# Side-chain changes in a minibinder against bacterial thioredoxin 1

A lysine on a β-strand of the target, bacterial thioredoxin 1, did double duty at this site: its backbone hydrogen-bonded to a strand of the 70-residue starting minibinder, and a binder isoleucine rested against it. All structures and outcomes here came from computation, and none was checked by experiment.

Target sequence: MAQTLDDLIRTSELPVFIDFWADWCGPCKMVAPSVKQLASEFKGRLIVVKVNVDQQPDAAARFQVQGIPALMLFVGGQLKWRTAGAIPYQQMRQEVLKAIG

Starting binder: QPGTVPVSVIVKGSRRAMRRFMRENGLLDIPFIIEVNGDTIRLVHFVKPKDVEKVQRLLEELRQLLKALQ

Predicted complex (target, then binder):
């Protein structure tokens, strides 16, 4: 049975940026405004997805999420970039720009 | 994104149909985030106040479309 997140990644014609987070994660809350800004700047060119790891433990395991926030960027169903820990907006932006071209 | 409000819908069903509806109705060009929760998603658009009623109606149309396709 296909998982909702895996289906979004596999079938998307646009790059998919994923933010794995949880309510207990302080740094995740610091990253959230940057993720929202990314969705705004790249509207029409990027799909931004948020995944709560407490609500989706199977997805966190499948994507080998060991620390949060975990950020991942998929293009054509393939992982192009990932990181663990909070990063500045401009670093997220640079990775999206590299992937989109 | 300043000066916008969230407008959302919870849906499940065909992701391809969802994306097609969004493309055809200009919803891909409004800032949005997908929140995944099991086999459902919460689709959240960040909308200027003048457009809230229009986007609310479009998201309800999307919900009904995806429900009908199940």
């Amino acid at each position: 049975m296909a998982q909702t997140l895996d289906d979004l990644i596999r079938t998307s014609e646009l790059p998919v940026f994923i933010d794995f987070w949880a309510d207990w994660c302080g740094p995740c809350k610091m990253v959230a405004p940057s993720v929202k800004q990314l969705a705004s700047e790249f509207k029409g060119r990027l799909i931004v997805v948020k995944v709560n790891v407490d609500q989706q433990p199977d997805a966190a395991a499948r994507f080998q999420v060991q620390g949060i926030p975990a950020l991942m960027l998929f293009v054509g169903g393939q992982l192009k970039w990932r990181t663990a820990g909070a990063i500045p907006y401009q670093q997220m932006r640079q990775e999206v720009l590299k992937a989109i071209g | 994104q300043p000066g916008t409000v969230p407008v959302s819908v919870i849906v499940k069903g065909s992701r391809r149909a969802m994306r097609r509806f969004m493309r055809e109705n200009g919803l891909l060009d409004i800032p949005f985030i997908i929140e995944v929760n099991g086999d459902t998603i919460r689709l959240v658009h960040f909308v200027k106040p003048k457009d809230v009623e229009k986007v609310q109606r479009l998201l309800e149309e999307l919900r009904q479309l995806l429900k009908a396709l199940q």

That lysine was target K50, which together with V48 paired with the binder's second strand. Each candidate was built on and compared with the template, meaning the best design up to that point.

## Candidate 1: D29N and N37D

Binder D29, in a loop, grazed target K43 and G44, while N37 on the second strand grazed target Q55 and Q56. With D29N and N37D, the predicted grip loosened sharply.

No reliable binding pose emerged, and the template stayed. The pair moved a negative charge along the interface, but neither change could be blamed individually.

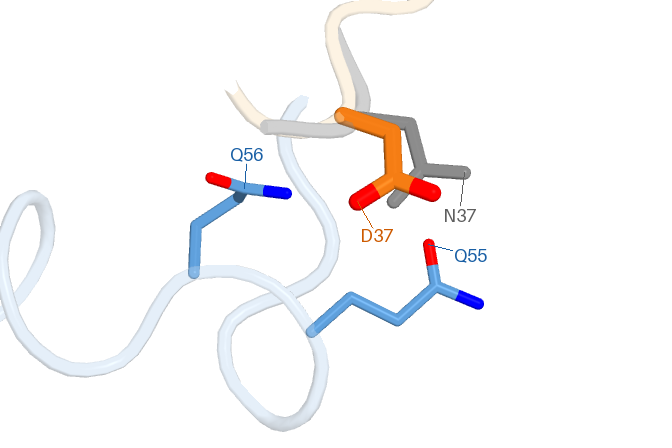
N37D overlaid on the template's pose near target Q55 and Q56, with the old side chain gray, the new one orange and target residues blue. Dashes in these pictures mark polar contacts in a single prediction; the text follows the consensus of the predictions, so the two can differ.

## Candidate 2: L28I and F46W

The binder's loop residue L28 shared a backbone hydrogen bond with target G44, and F46 on the third strand lay against target K36. Once the binder took on L28I and F46W, its engagement was predicted to be badly impaired.

The complex could not be modelled with confidence. Branching near the backbone at 28 or a larger ring at 46 might have been responsible.

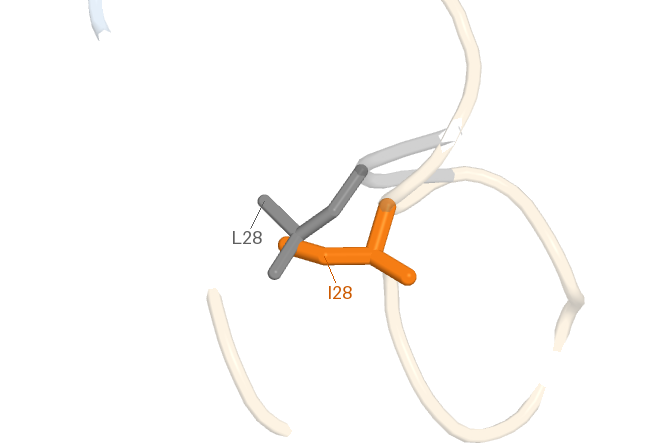
L28I, with no target residue near enough to be drawn.

## Candidate 3: T40I and F46W

Both changes fell on the binder's third strand, where T40 brushed target T4 and F46 met target K36. For this variant, the computed affinity declined steeply.

Its placement was uncertain too. The shared F46W became the natural suspect, although it was never tried alone.

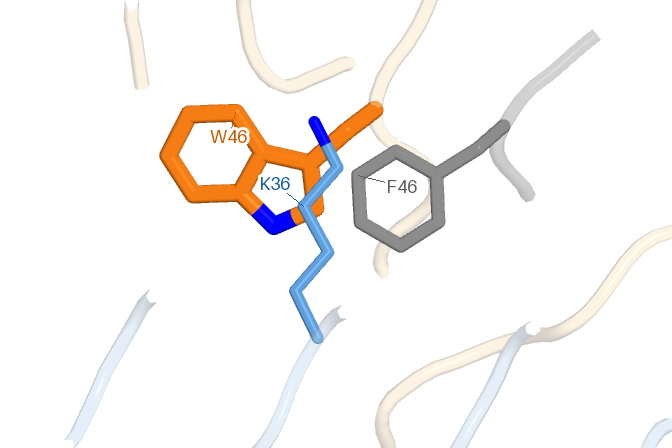
F46W beside target K36.

## Candidate 4: P31Q

Binder P31 sat in the loop before the second strand, nestled against target S40 and K43. P31Q came out as a large predicted regression from the template.

There was no trustworthy pose to inspect. Proline restricts the backbone, so this template may have relied on it to position the pairing strand, or on packing that glutamine could not supply.

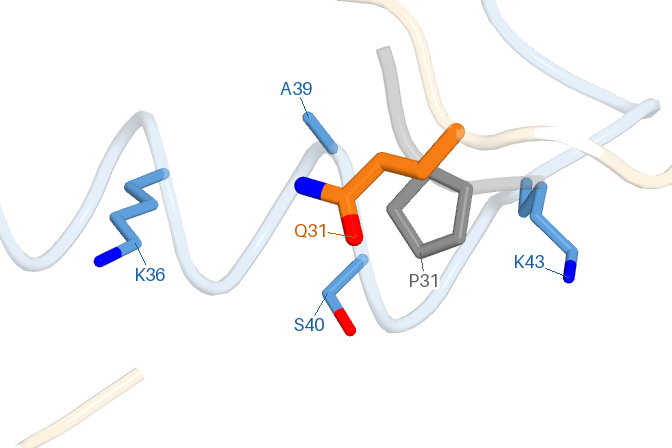
P31Q with target K36, A39, S40 and K43.

## Candidate 5: P31D and E35K

P31D replaced the same proline beside target S40 and K43, and E35K reversed a second-strand charge at the fringe of target K50. The modelled grip became far weaker.

No convincing complex was found. Losing the proline could have sufficed, as with P31Q, and a lysine near K50 may have added repulsion.

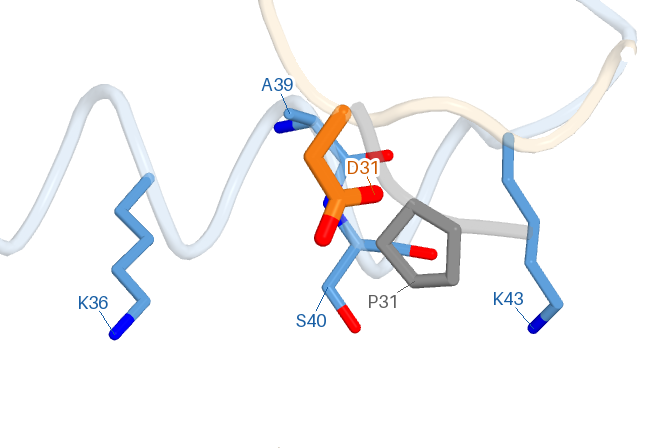
P31D overlaid on the template's pose, with target K36, A39, S40 and K43.

## Candidate 6: I34A and N37E

On the binder's second strand, I34 packed against target L8 and V49 and made backbone hydrogen bonds to V48 and K50. Binder N37 only skimmed target Q55 and Q56. With I34A and N37E, engagement was predicted to be enhanced, and this became the template.

A34 kept the backbone bonds but gave up the packing, while E37 remained peripheral. Binder V36 gained contact with target V49, and binder I41 with target T4, whereas binder R15 and I33 lost target L8 and A39, respectively. A smaller side chain at 34 may have let the strands settle together differently.

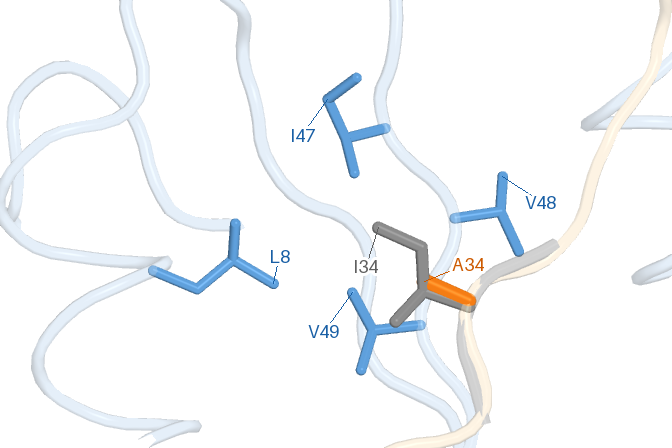
I34A with target L8, I47, V48 and V49.

## Candidate 7: D29Q

D29Q lengthened and neutralized a binder loop residue that had little contact with target K43 and G44. The predicted affinity fell a long way.

No dependable pose remained. Lost attraction to K43 or an altered loop shape was conceivable, but such faint contacts did not explain the drop.

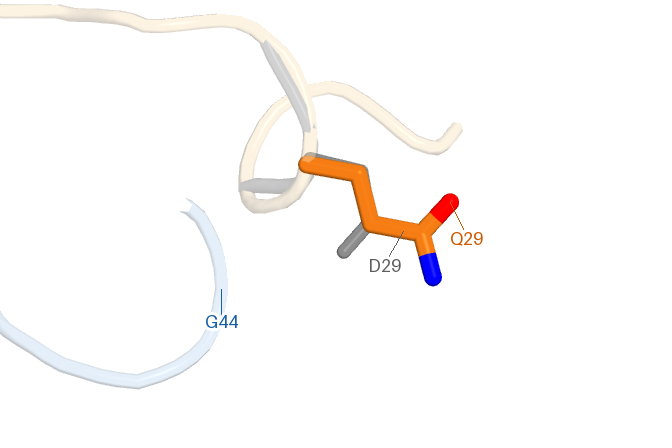
D29Q overlaid on the template's pose near target G44.

## Candidate 8: E37N

E37N restored the binder's original asparagine where glutamate had hardly reached target Q55 and Q56. The prediction was an improvement on the template, and the change was carried forward.

N37 now hydrogen-bonded to Q56, plausibly because its amide could donate as well as accept a bond. The new template differed from the start only by I34A, which showed that the alanine was favorable in its own right.

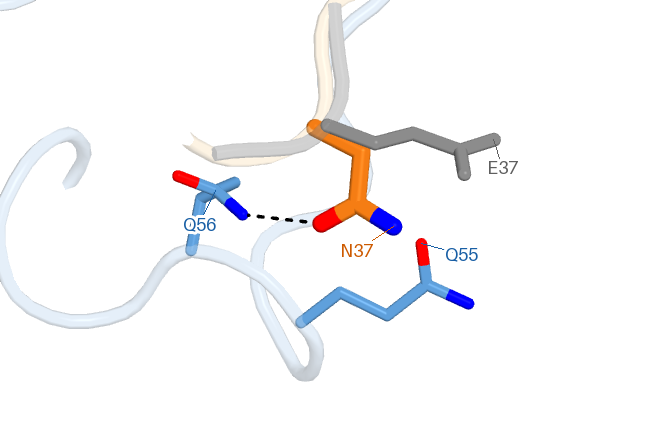
E37N beside target Q55 and Q56.

## Candidate 9: P31N and V36L

Binder P31 rested on target S40 and K43. V36, on the second strand, fitted against target T4, L5 and V49 and bonded to the K50 backbone. With P31N and V36L, the computed grip slackened greatly.

The binder could not be placed reliably. Leucine may have crowded the valine's niche, but the simultaneous loss of proline left the cause open.

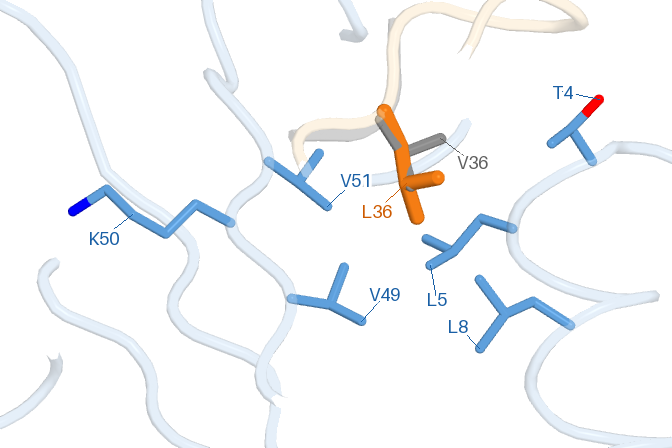
V36L overlaid on the template's pose, with target T4, L5, L8, V49, K50 and V51.

## Candidate 10: I33D

Binder I33, on the second strand, lay against target K36, V48 and K50. When the binder took on I33D, its expected engagement was severely impaired.

No credible pose resulted. Nearby lysines can make an acid look attractive, but the isoleucine probably covered their hydrocarbon stems along with V48, a job that would suit a short, charged side chain poorly.

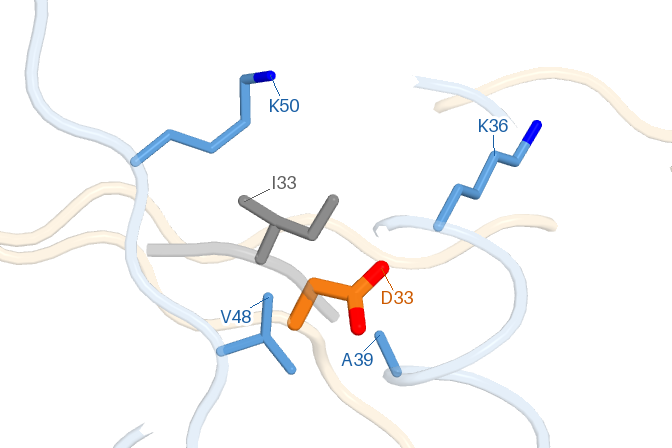
I33D overlaid on the template's pose, with target K36, A39, V48 and K50.

## Candidate 11: F32Y and A34L

Along the binder's second strand, F32 leaned on target I47 and A34 made backbone bonds to target V48 and K50. For F32Y with A34L, predicted affinity held about steady, so the template stayed.

L34 kept those bonds and reached I47, while Y32 only brushed target A39 and I47. Binder I33 regained A39. Binder R15 left target T4 and hydrogen-bonded to T11, to which binder R19 lost its own bonds. These gains and losses may have cancelled.

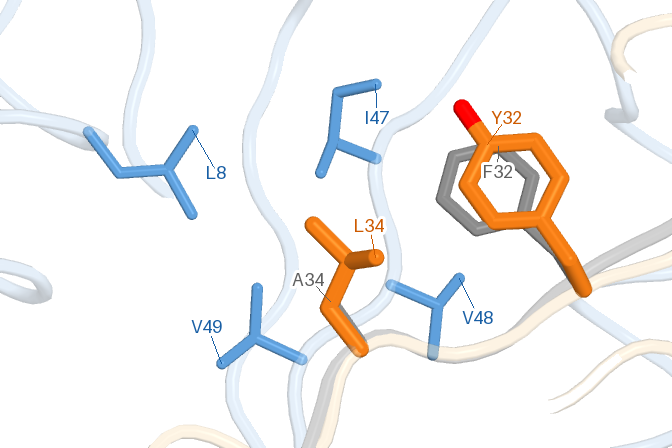
A34L and F32Y with target L8, I47, V48 and V49.

## Candidate 12: A34E and F46M

A34E altered the binder residue paired with target V48 and K50, and F46M removed the ring lying on target K36. Together they gave a major predicted regression.

The binding geometry was unresolved. A charge beside the hydrophobic surface that isoleucine and leucine had touched was probably costly, although F46M could also have contributed.

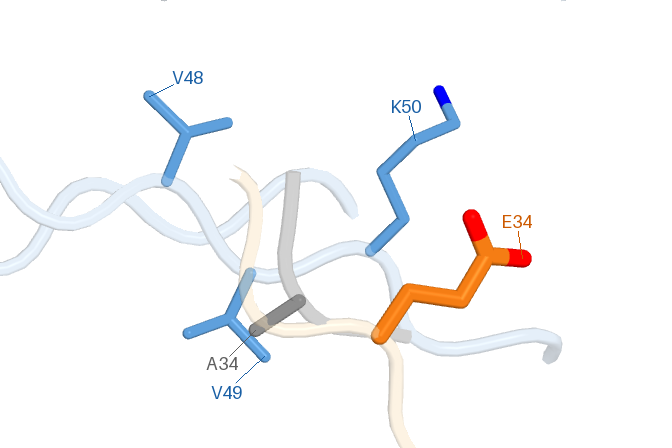
A34E with target V48, V49 and K50.

## Candidate 13: R15V and R19L

In the binder's first helix, R15 contacted target T4 and formed a salt bridge with D7. R19 touched target T11 and S12 and hydrogen-bonded to T11's side chain and backbone. With R15V and R19L, the predicted grip tightened, and both entered the template.

V15 packed against target D7 and L8, L19 covered L8, T11 and S12, and binder R16 gained contact with T11. Burying L8 likely outweighed polar bonds that had to compete with water, though the credit belonged to the pair.

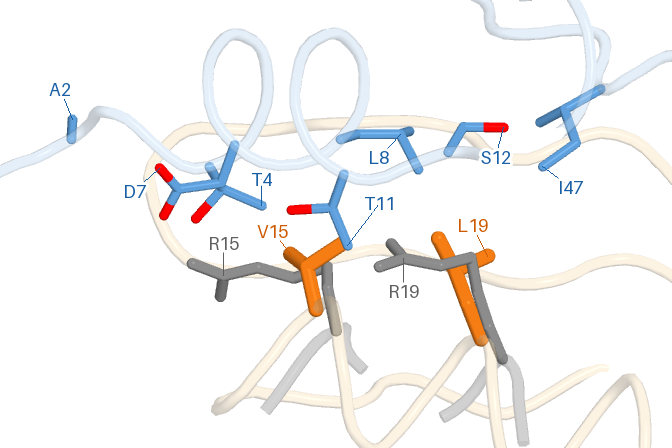
R19L and R15V with target residues including D7, L8, T11 and S12.

## Candidate 14: D29R

D29R reversed the binder's charge at the edge of target K43 and G44. With this change, engagement was predicted to be roughly preserved, and the template was kept.

R29 made the same marginal contacts. An acid was apparently unnecessary here, at least in this template, which left the earlier D29Q result unexplained.

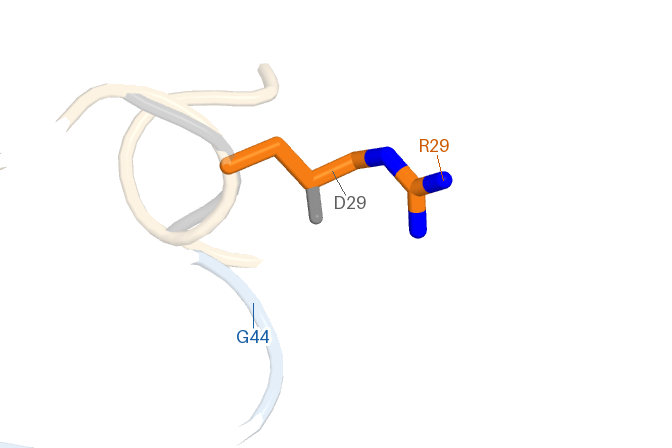
D29R near target G44.

## Candidate 15: L28R

Binder L28 held target G44 through a backbone hydrogen bond. For L28R, the modelled affinity stayed about level, and leucine was retained.

R28 preserved the bond, which needed no particular side-chain group, and added contact with target L14 to no evident benefit.

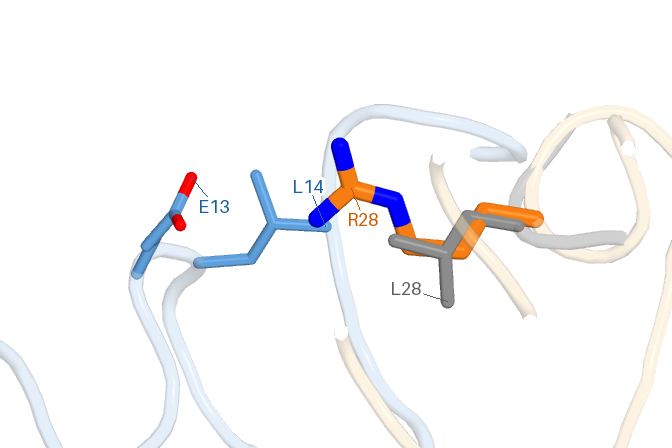
L28R with target E13 and L14.

## Candidate 16: P31W and G38N

In separate binder loops, P31 met target S40 and K43, and the G38 backbone hydrogen-bonded to target T4 and Q56. P31W with G38N brought no clear predicted difference from the template and was not adopted.

W31 lay across target K36, A39 and S40 and bonded to the K36 backbone, while N38 kept glycine's bonds. Binder N37 switched its bond from Q56 to Q55, the binder's V36 backbone picked up Q56, and binder I33 lost target V48. Tryptophan's contacts may have compensated for the proline, or this template may have been more forgiving than the one used for P31Q.

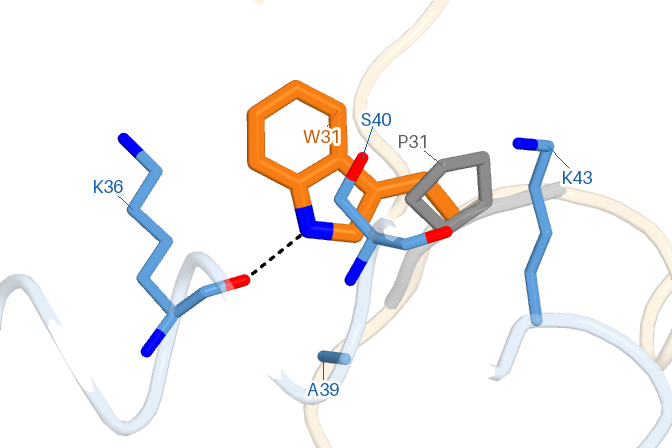
P31W with target K36, A39, S40 and K43.

## Candidate 17: Q1D and I10T

The binder's terminal Q1 scarcely reached target S40, and I10 on the first strand had no lasting target contact. With Q1D and I10T, the predicted grip was essentially unchanged, so the template stood.

D1 grazed target K36, and binder T10 still made no steady contact. Both were probably too peripheral to matter much.

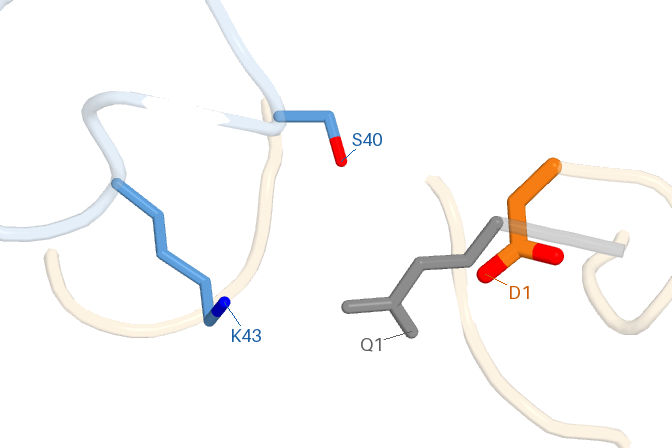
Q1D with target S40 and K43.

## Candidate 18: D29S and F32N

Binder D29 skirted target K43 and G44, and F32 rested on target I47. After the binder took on D29S and F32N, its expected engagement was largely preserved, and neither change was kept.

S29 stayed marginal, N32 lightly touched target A39 and V48, and binder I33 gained packing on A39. The aromatic contact with I47 thus appeared dispensable.

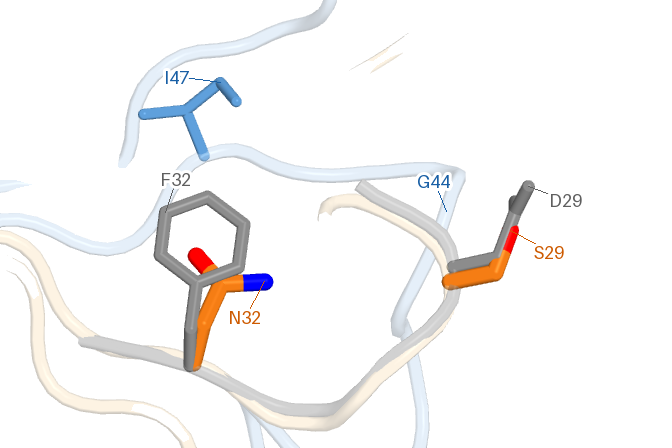
F32N and D29S with target G44 and I47.

## The best design and what the target wanted

Candidate 13, carrying I34A, R15V and R19L, ranked best. It was predicted to bind far better than the start, with a confidently modelled interface.

Final binder: QPGTVPVSVIVKGSVRAMLRFMRENGLLDIPFIAEVNGDTIRLVHFVKPKDVEKVQRLLEELRQLLKALQ

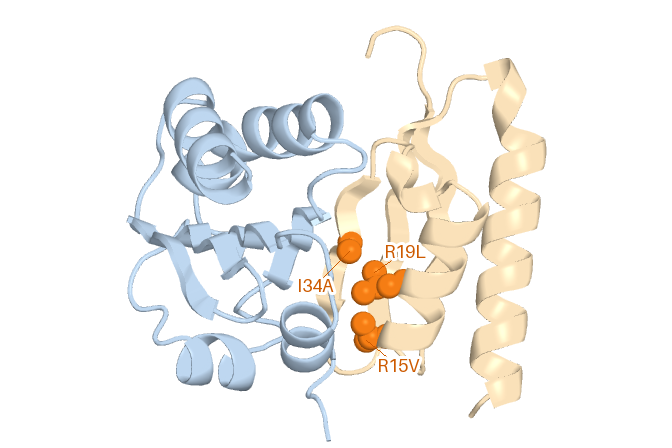
The final complex, with the target pale blue, the binder pale orange and side chains that differ from the start as orange spheres.

The predictions favored a binder strand paired with target V48 and K50 through positions 34 and 36, flanked by backbone bonds from 28 to target G44 and from 38 to target T4 and Q56. Along that strand they preferred hydrophobic isoleucine at 33, alanine over isoleucine at 34 (leucine was tolerated alongside F32Y), and asparagine over glutamate at 37. On the first helix, they favored aliphatic residues at 15 and 19 over target L8, with binder R23 forming a salt bridge to target E13 nearby.

The clearest changes to avoid were I33D, P31Q and the unexplained D29Q. A34E, V36L, N37D and replacements of F46 fared badly only in combinations, so keeping A34, V36, N37 and F46 was the cautious reading. In the final template, the predictions left room for variation at binder positions 1, 10, 28, 29 and 32, and for P31W paired with G38N, but offered no clear gain from those changes.